User: The target is the S23 ribosomal protein from Chloroflexota.

Target sequence: MRVESSVAMVKGYTHRNLILWNRAQQLALDVITIARRMPNTWSNAVIARQIIASATSIGANIAEGHGRYTPGAHRNHLAIAKGSTAETDRWLDLLRRSGYLSEEDEARLHSECQEIAAMLTSKTGACHPITHVNDS

Starting minibinder: MSDEDRREVEEVRREFAEELARVSRVLSPPRTQLAMLRKFSELSAQARSEAADDAAFDLYEAYLESLMQ

Modelled complex:
């Protein structure tokens, strides 16, 4: 039995969608590395599972949304991905405040979460009229 | 590590591999990832030893890395 490759996960992706998915997947790997640094206690194990769940849900929902035929279903998965990004960002702040993540590392990962969220907002905005009247 | 811990680690590895084989045949790749997240969470929550918990983390991390290749 073969494990699915990245080719199968992102078949038919545009360049922009590939970048978004890859960044989300790399964020999830970074989060797993961080979660494993915590002292091995039952409460930390619960927290680690929650953080890993939110982080890995980002890429999975981006990929699932890509395969949807309707804009509404696509938008729903992107909304879930955006919510998971925000949740991950909140967990990263908690880890910093708890002493498990340095300010430098948290700042870098927070910036990554903001960029992923912005990309998700841009894709969701394609399903809504965007006015730029005030920009002129 | 005790013989019981070693057996638990082997069971975690087997359950993870069997679930991946089972779901990957019927689920899309993204849904497979979400199913394996659920399986990882179950194995980690049910682990009675640190070794088994660590094995669950190792397996999910390796799986996720394989998706990047």
């Amino acid at each position: 039995m073969r494990v699915e490759s990245s080719v199968a996960m992102v078949k038919g992706y545009t360049h922009r969608n590939l970048i978004l998915w890859n960044r989300a997947q790399q964020l999830a790997l970074d989060v797993i590395t961080i979660a494993r640094r915590m002292p091995n206690t039952w409460s930390n194990a619960v927290i680690a599972r929650q953080i890993i769940a939110s982080a890995t849900s980002i890429g999975a929902n981006i990929a699932e949304g890509h395969g949807r035929y309707t804009p509404g279903a696509h938008r729903n998965h992107l909304a879930i991905a955006k919510g998971s990004t925000a949740e991950t960002d909140r967990w990263l702040d908690l880890l910093r405040r708890s002493g498990y993540l340095s300010e430098e590392d948290e700042a870098r990962l927070h910036s990554e979460c903001q960029e992923i969220a912005a990309m998700l907002t841009s894709k969701t905005g394609a399903c809504h009229p965007i006015t730029h009247v005030n920009d002129s | 590590m005790s013989d019981e811990d070693r057996r638990e680690v082997e069971e975690v590895r087997r359950e993870f591999a069997e679930e991946l084989a089972r779901v990957s045949r019927v689920l899309s790749p993204p849904r497979t990832q979400l199913a394996m997240l659920r399986k990882f969470s179950e194995l980690s929550a049910q682990a009675r030893s640190e070794a088994a918990d660590d094995a669950a983390f190792d397996l999910y991390e390796a799986y996720l890395e394989s998706l990047m290749q």

Model: Every structure and binding outcome here is a computed prediction rather than a measurement.

User: What does E61→D/L64→F/S66→D do in the binder's third helix?

Model: Predicted binding is much weaker. In the starting design, E61 forms a salt bridge with target R36 and touches I32, L64 rests on target L29 and T56, and S66 only grazes the target. The variant cannot be placed reliably, so its contacts are unknown. A shorter acid may fall short of R36, or the ring may crowd its neighbors, but no swap is isolated. The start remains the incumbent.

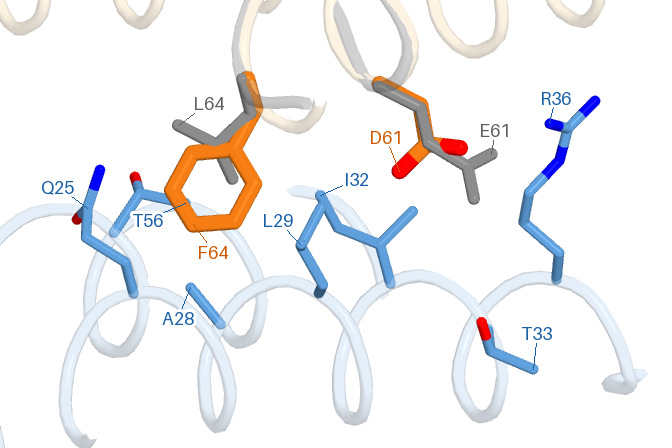
L64→F and E61→D are overlaid on the incumbent's pose near target L29, I32, R36 and T56, with old side chains gray, new ones orange and target residues blue. Each close-up shows one of several predicted models, with close polar atoms joined by dashes; only those that persist from model to model count as bonds in the text.

User: And P30→G/Q33→R/L37→G in the second helix?

Model: This is expected to reduce affinity sharply. Binder P30 sits against target M9, A63 and E64, Q33 hydrogen bonds to the backbone of target T56, and L37 covers target A53. No dependable pose emerges after the swaps. Lost nonpolar contact and a bulky arginine are possible causes that this design cannot separate.

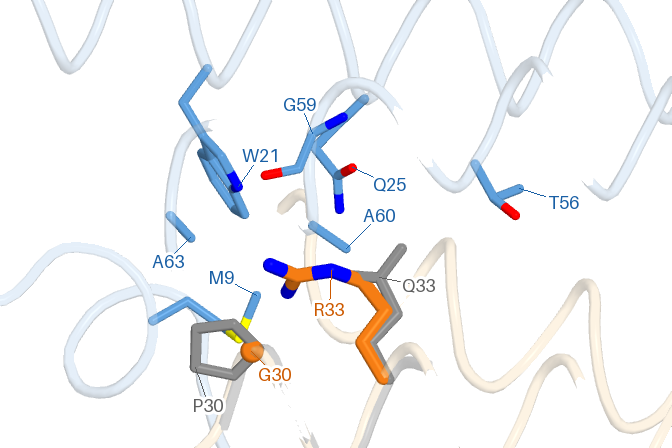
Q33→R and P30→G are laid onto the incumbent's pose beside target M9, T56, A60 and A63.

User: What about R31→H alone?

Model: The modelled interface deteriorates severely. From the second helix, R31 makes a salt bridge with target E64, and with histidine the binder has no clear placement. Histidine is shorter and mostly neutral, so arginine's reach and charge probably matter, despite the like charge of target R68 nearby.

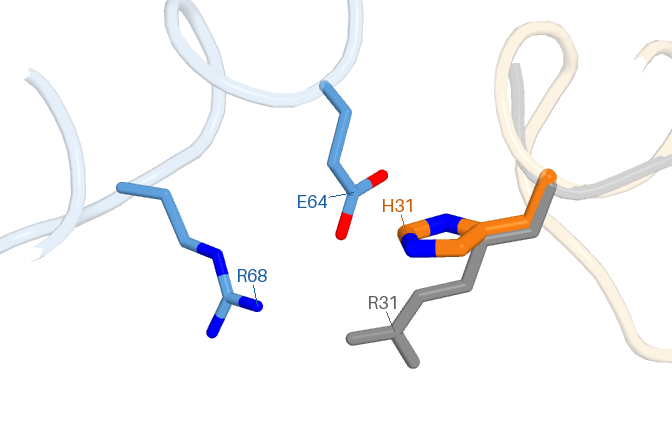
R31→H is superimposed on the incumbent's pose with target E64 and R68.

User: How does S44→E fare?

Model: It is computed to be highly unfavorable. S44, farther along the second helix, hydrogen bonds to target R49. Glutamate could in principle pair with that arginine, yet the complex becomes uncertain. The spot may have room only for a small side chain.

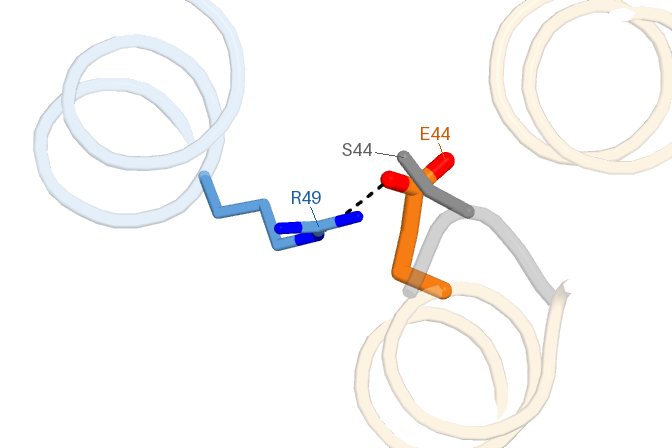
S44→E is shown beside target R49.

User: What happens with Q69→S at the binder's tail?

Model: Predicted binding is weaker. Q69 hydrogen bonds through its backbone to target S6, and the serine variant lacks a trustworthy pose. Serine offers the same backbone, so that contact does not explain the loss.

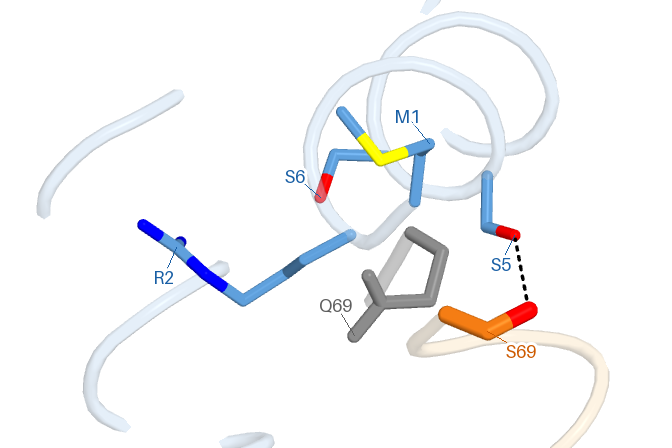
Q69→S appears with target M1, R2, S5 and S6.

User: And A45→E?

Model: Expected affinity is essentially unchanged, and the incumbent stays. A45, in the second helix, only brushes target R49, whereas glutamate lies against it. No salt bridge appears, which may be why the closer contact adds nothing.

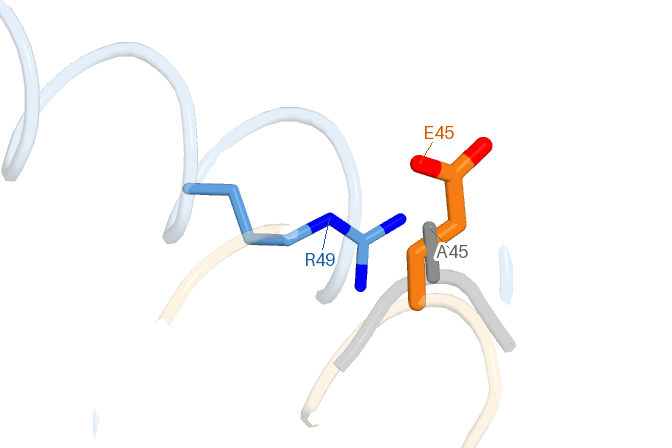
A45→E is drawn next to target R49.

User: What does L67→S do?

Model: It is expected to reduce affinity greatly. Near the end of the third helix, L67 nestles against target E4 and M9 while its backbone bonds to that of target S6. With serine, the binding arrangement is unresolved. A small polar group probably cannot supply the nonpolar surface that holds this end down.

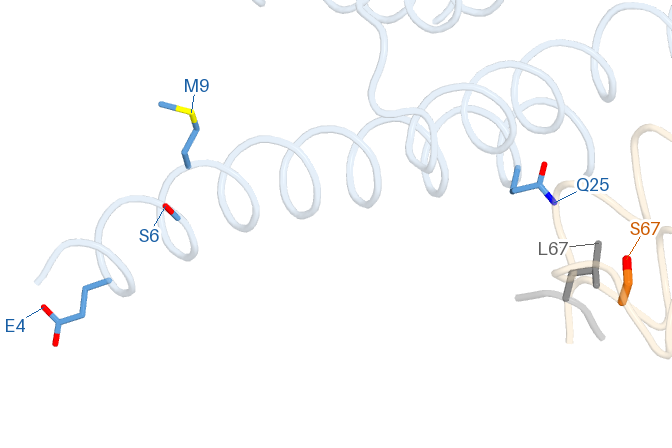
L67→S is shown among target E4, S6, M9 and Q25.

User: How about F40→W?

Model: Predicted binding is far weaker. F40, in the second helix, lays its ring against target R49 and I52, while the tryptophan variant finds no convincing fit. Both residues are aromatic, so the larger ring's size or shape is the likely problem.

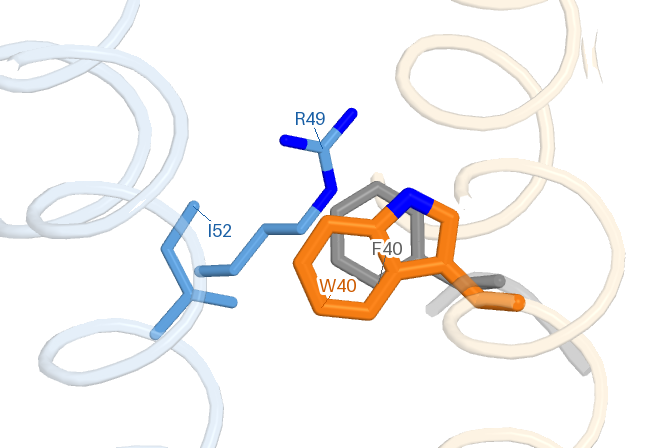
F40→W appears against target R49 and I52.

User: What comes of R25→W/D53→E/Y60→R?

Model: The combination is computed to be very unfavorable. Binder R25 has no lasting target contact and D53 has little, but Y60, in the third helix, meets target I52 and hydrogen bonds to T56. The new contacts cannot be assigned. Putting a charge on that largely nonpolar patch is a plausible cause, though the other swaps may contribute.

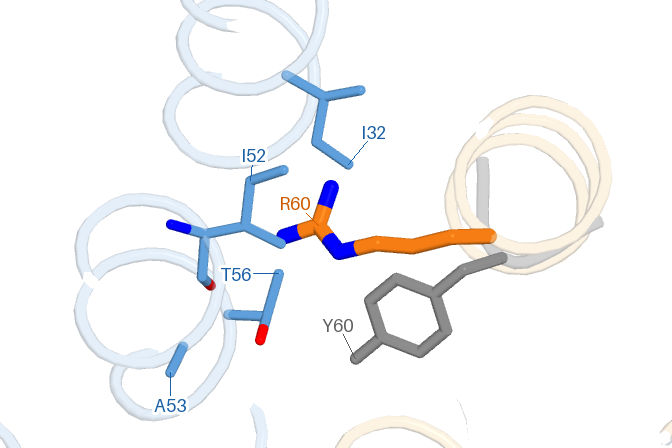
Y60→R is overlaid on the incumbent's pose near target I32, I52, A53 and T56.

User: And A21→T/F40→Y/Y63→I?

Model: The modelled interface deteriorates badly, leaving no reliable pose. In the incumbent, A21 makes no steady target contact, F40 lies on target R49 and I52, and Y63 touches target V3. An added hydroxyl might fit poorly at position 40, but losing the ring at 63 could also matter.

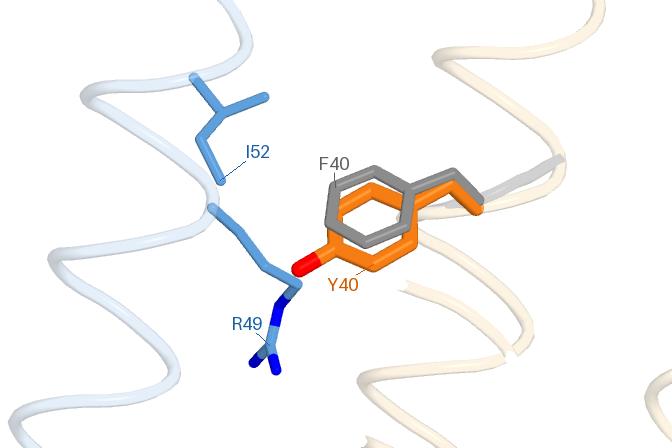
F40→Y is laid onto the incumbent's pose beside target R49 and I52.

User: What about L20→F/D58→E/L67→Q?

Model: Expected affinity drops steeply. Binder L20 touches target V3 from the first helix, D58 forms a salt bridge with target R36, and L67 meets target E4 and M9. Where the variant sits is unclear. The result agrees with serine's in suggesting that position 67 prefers a nonpolar residue, without isolating it.

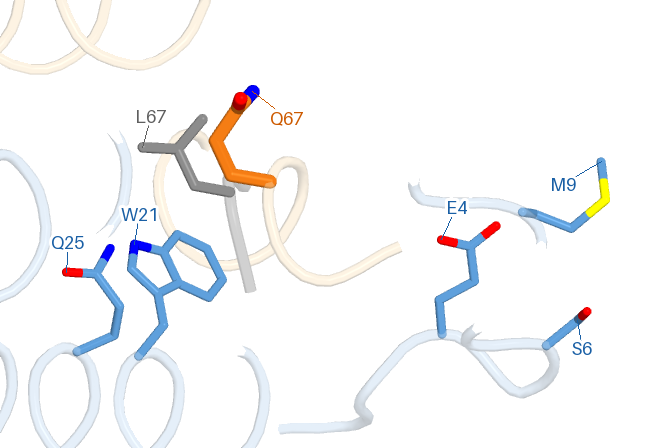
L67→Q is drawn with target E4, S6, M9, W21 and Q25.

User: How does E50→Q fare?

Model: Predicted binding is stronger, and this design becomes the incumbent. In the third helix, E50 touches target N40 and hydrogen bonds to it. Glutamine keeps the contact, here without the bond, so the contacts do not explain the gain. Removing a charge from an acidic stretch of the binder may help.

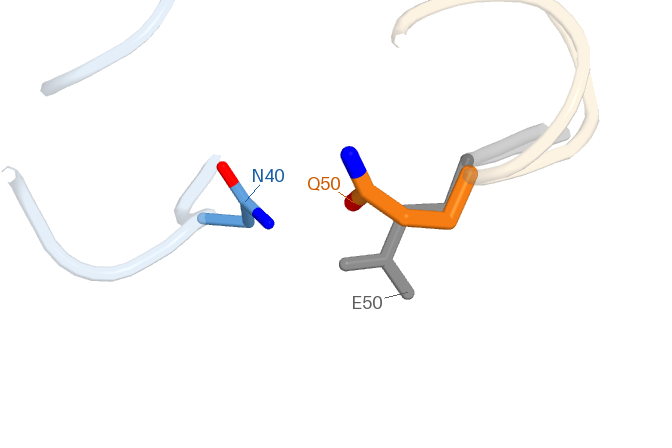
E50→Q is shown next to target N40.

User: With Q50 carried forward, what does F40→Y/E65→I/Q69→D do?

Model: It is expected to reduce affinity substantially. The incumbent has F40 against target R49 and I52, E65 against target L29, and the backbone of Q69 bonded to target S6. The variant has no well-defined position. Both designs containing Y40 fare poorly, which casts suspicion on it, but position 69 is also sensitive by itself.

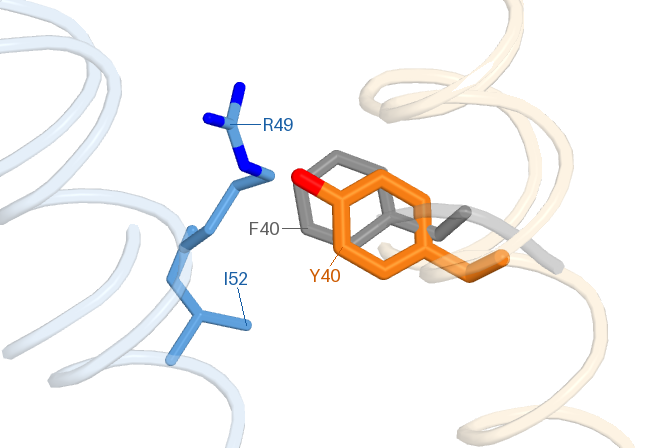
F40→Y appears with target R49 and I52.

User: And F40→W on this incumbent?

Model: Predicted binding is again much weaker. The phenylalanine's contacts with target R49 and I52 give way to an uncertain complex. Seeing this with either E50 or Q50 in the binder supports the inference that the site suits the smaller ring.

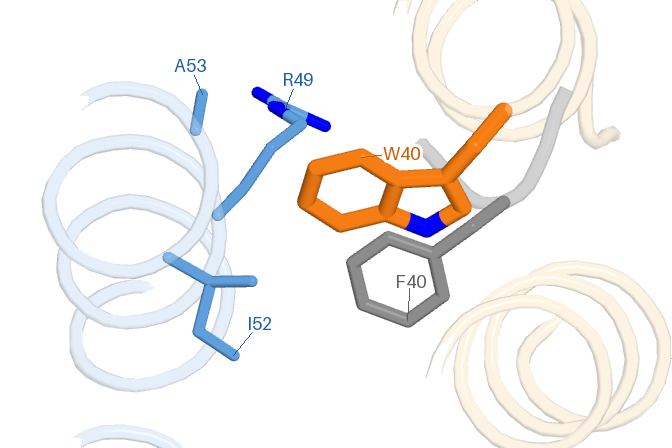
F40→W is drawn beside target R49, I52 and A53.

User: What happens with Y60→F?

Model: The modelled interface improves, making this the incumbent. Phenylalanine gives up tyrosine's hydrogen bond to target T56 but keeps the ring against I32, I52 and T56. Elsewhere, binder P30 gains contact with target A60 and binder Q33 bonds to target Q25, while binder S44 loses its bond to target R49. The hydroxyl may cost more to bury in this mostly nonpolar patch than its hydrogen bond repays.

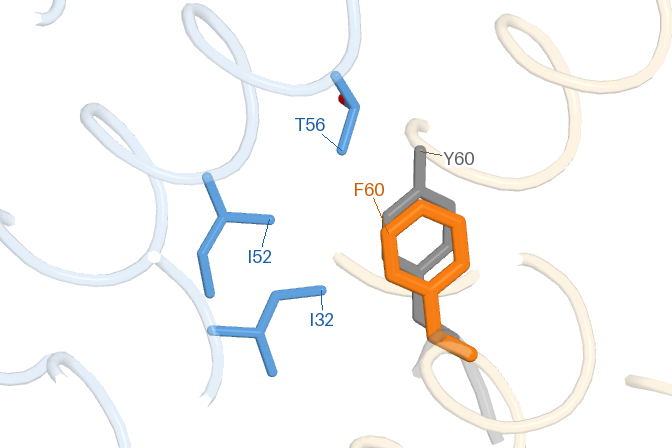
Y60→F is shown among target I32, I52 and T56.

User: What about F60→M?

Model: That swap is computed to be strongly unfavorable, so F60 stays. The ring sits firmly on target I32, I52 and T56, whereas methionine only skims I32 and T56. Being nonpolar is apparently not enough, and a broad, rigid ring probably fills this space better than a flexible chain.

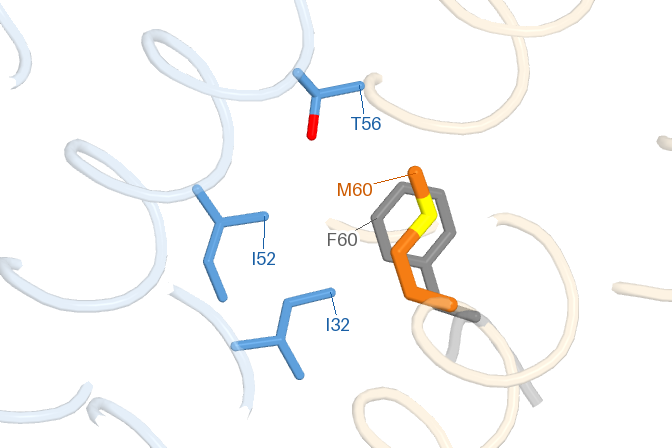
F60→M is shown among target I32, I52 and T56.

User: How does P30→G/F57→L/E65→R fare?

Model: It is expected to enhance affinity, and all three swaps enter the incumbent. Binder P30 leans on target M9, A60, A63 and E64, while glycine instead makes a backbone hydrogen bond to E64, as binder R31 now does too. Unlike proline, glycine has a backbone NH, which may help the start of this helix receive the acid.

In the third helix, L57 keeps phenylalanine's contact with target R36 and trades I52 for I32, and R65 touches target L29 as glutamate does. Binder S44 regains its bond to target R49. The binder also loses L37's contact with target I52, a Q50 hydrogen bond to target N40 present in the previous incumbent, and a backbone bond between D54 and target R36. No single swap can take the credit, but G30 is evidently tolerated here, with Q33 and L37 intact.

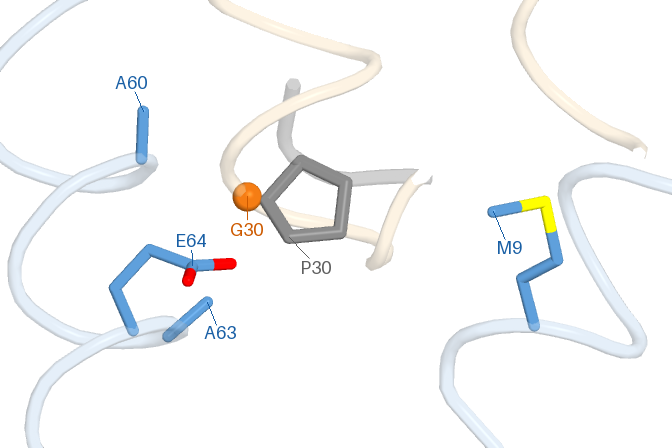
P30→G appears with target M9, A60, A63 and E64.

User: And S66→R?

Model: Predicted binding is about the same, so the incumbent keeps S66. This third-helix serine only grazes target V3, and arginine makes similarly faint contact with target M1 and V3. The position seems too peripheral for this swap to matter.

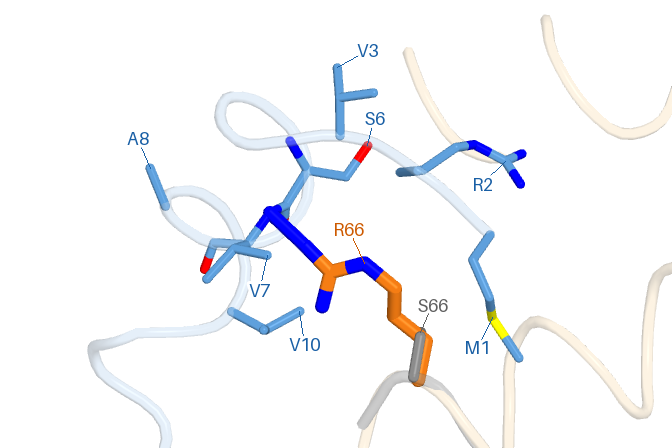
S66→R is drawn near target M1, R2, V3 and S6.

User: Which design is best overall?

Model: The one carrying P30→G/E50→Q/F57→L/Y60→F/E65→R, whose predicted binding is far stronger than the start's and whose interface is modelled with confidence.

Its sequence: MSDEDRREVEEVRREFAEELARVSRVLSPGRTQLAMLRKFSELSAQARSQAADDAALDLFEAYLRSLMQ

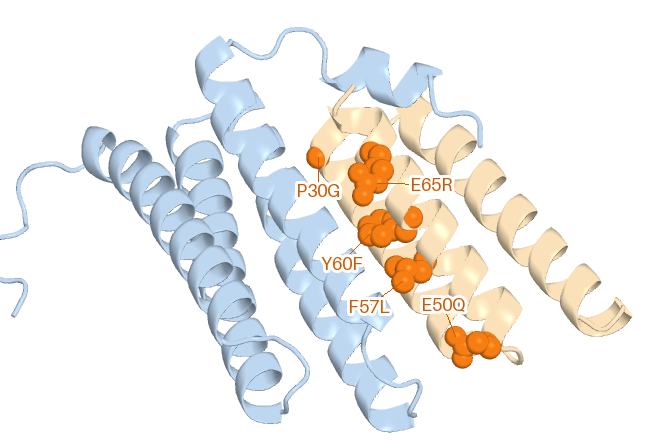
The whole final complex has the target in pale blue, the binder in pale orange and the side chains that differ from the start as orange spheres.

User: What does this target want from a binder?

Model: The predictions favor a nonpolar center supplied by the binder's second and third helices. Phenylalanines at 40 and 60 cover target I52, with F60 also on T56. Leucines at 34, 37, 57, 64 and 67 extend that surface over target A60, A53, I32, L29 and W21, respectively.

Around it, the favored design has matched polar partners. Binder R31, S28 and the backbone at 30 and 31 engage target E64, and the acids D58 and E61 pair with target R36. Binder Q33 bonds to target Q25 and T56, and the small S44 to target R49. Glutamine is preferred to glutamate at binder position 50, while G30, L57 and R65 are supported only as a set.

Single swaps in the binder argue against histidine at 31, tryptophan at 40, glutamate at 44, methionine at 60 and serine at 67 or, less strongly, 69. Tyrosine at 40, arginine at 60 and glutamine at 67 are suspect only from combined swaps. At position 60, the predictions favor a plain aromatic ring even over one that adds a hydrogen bond.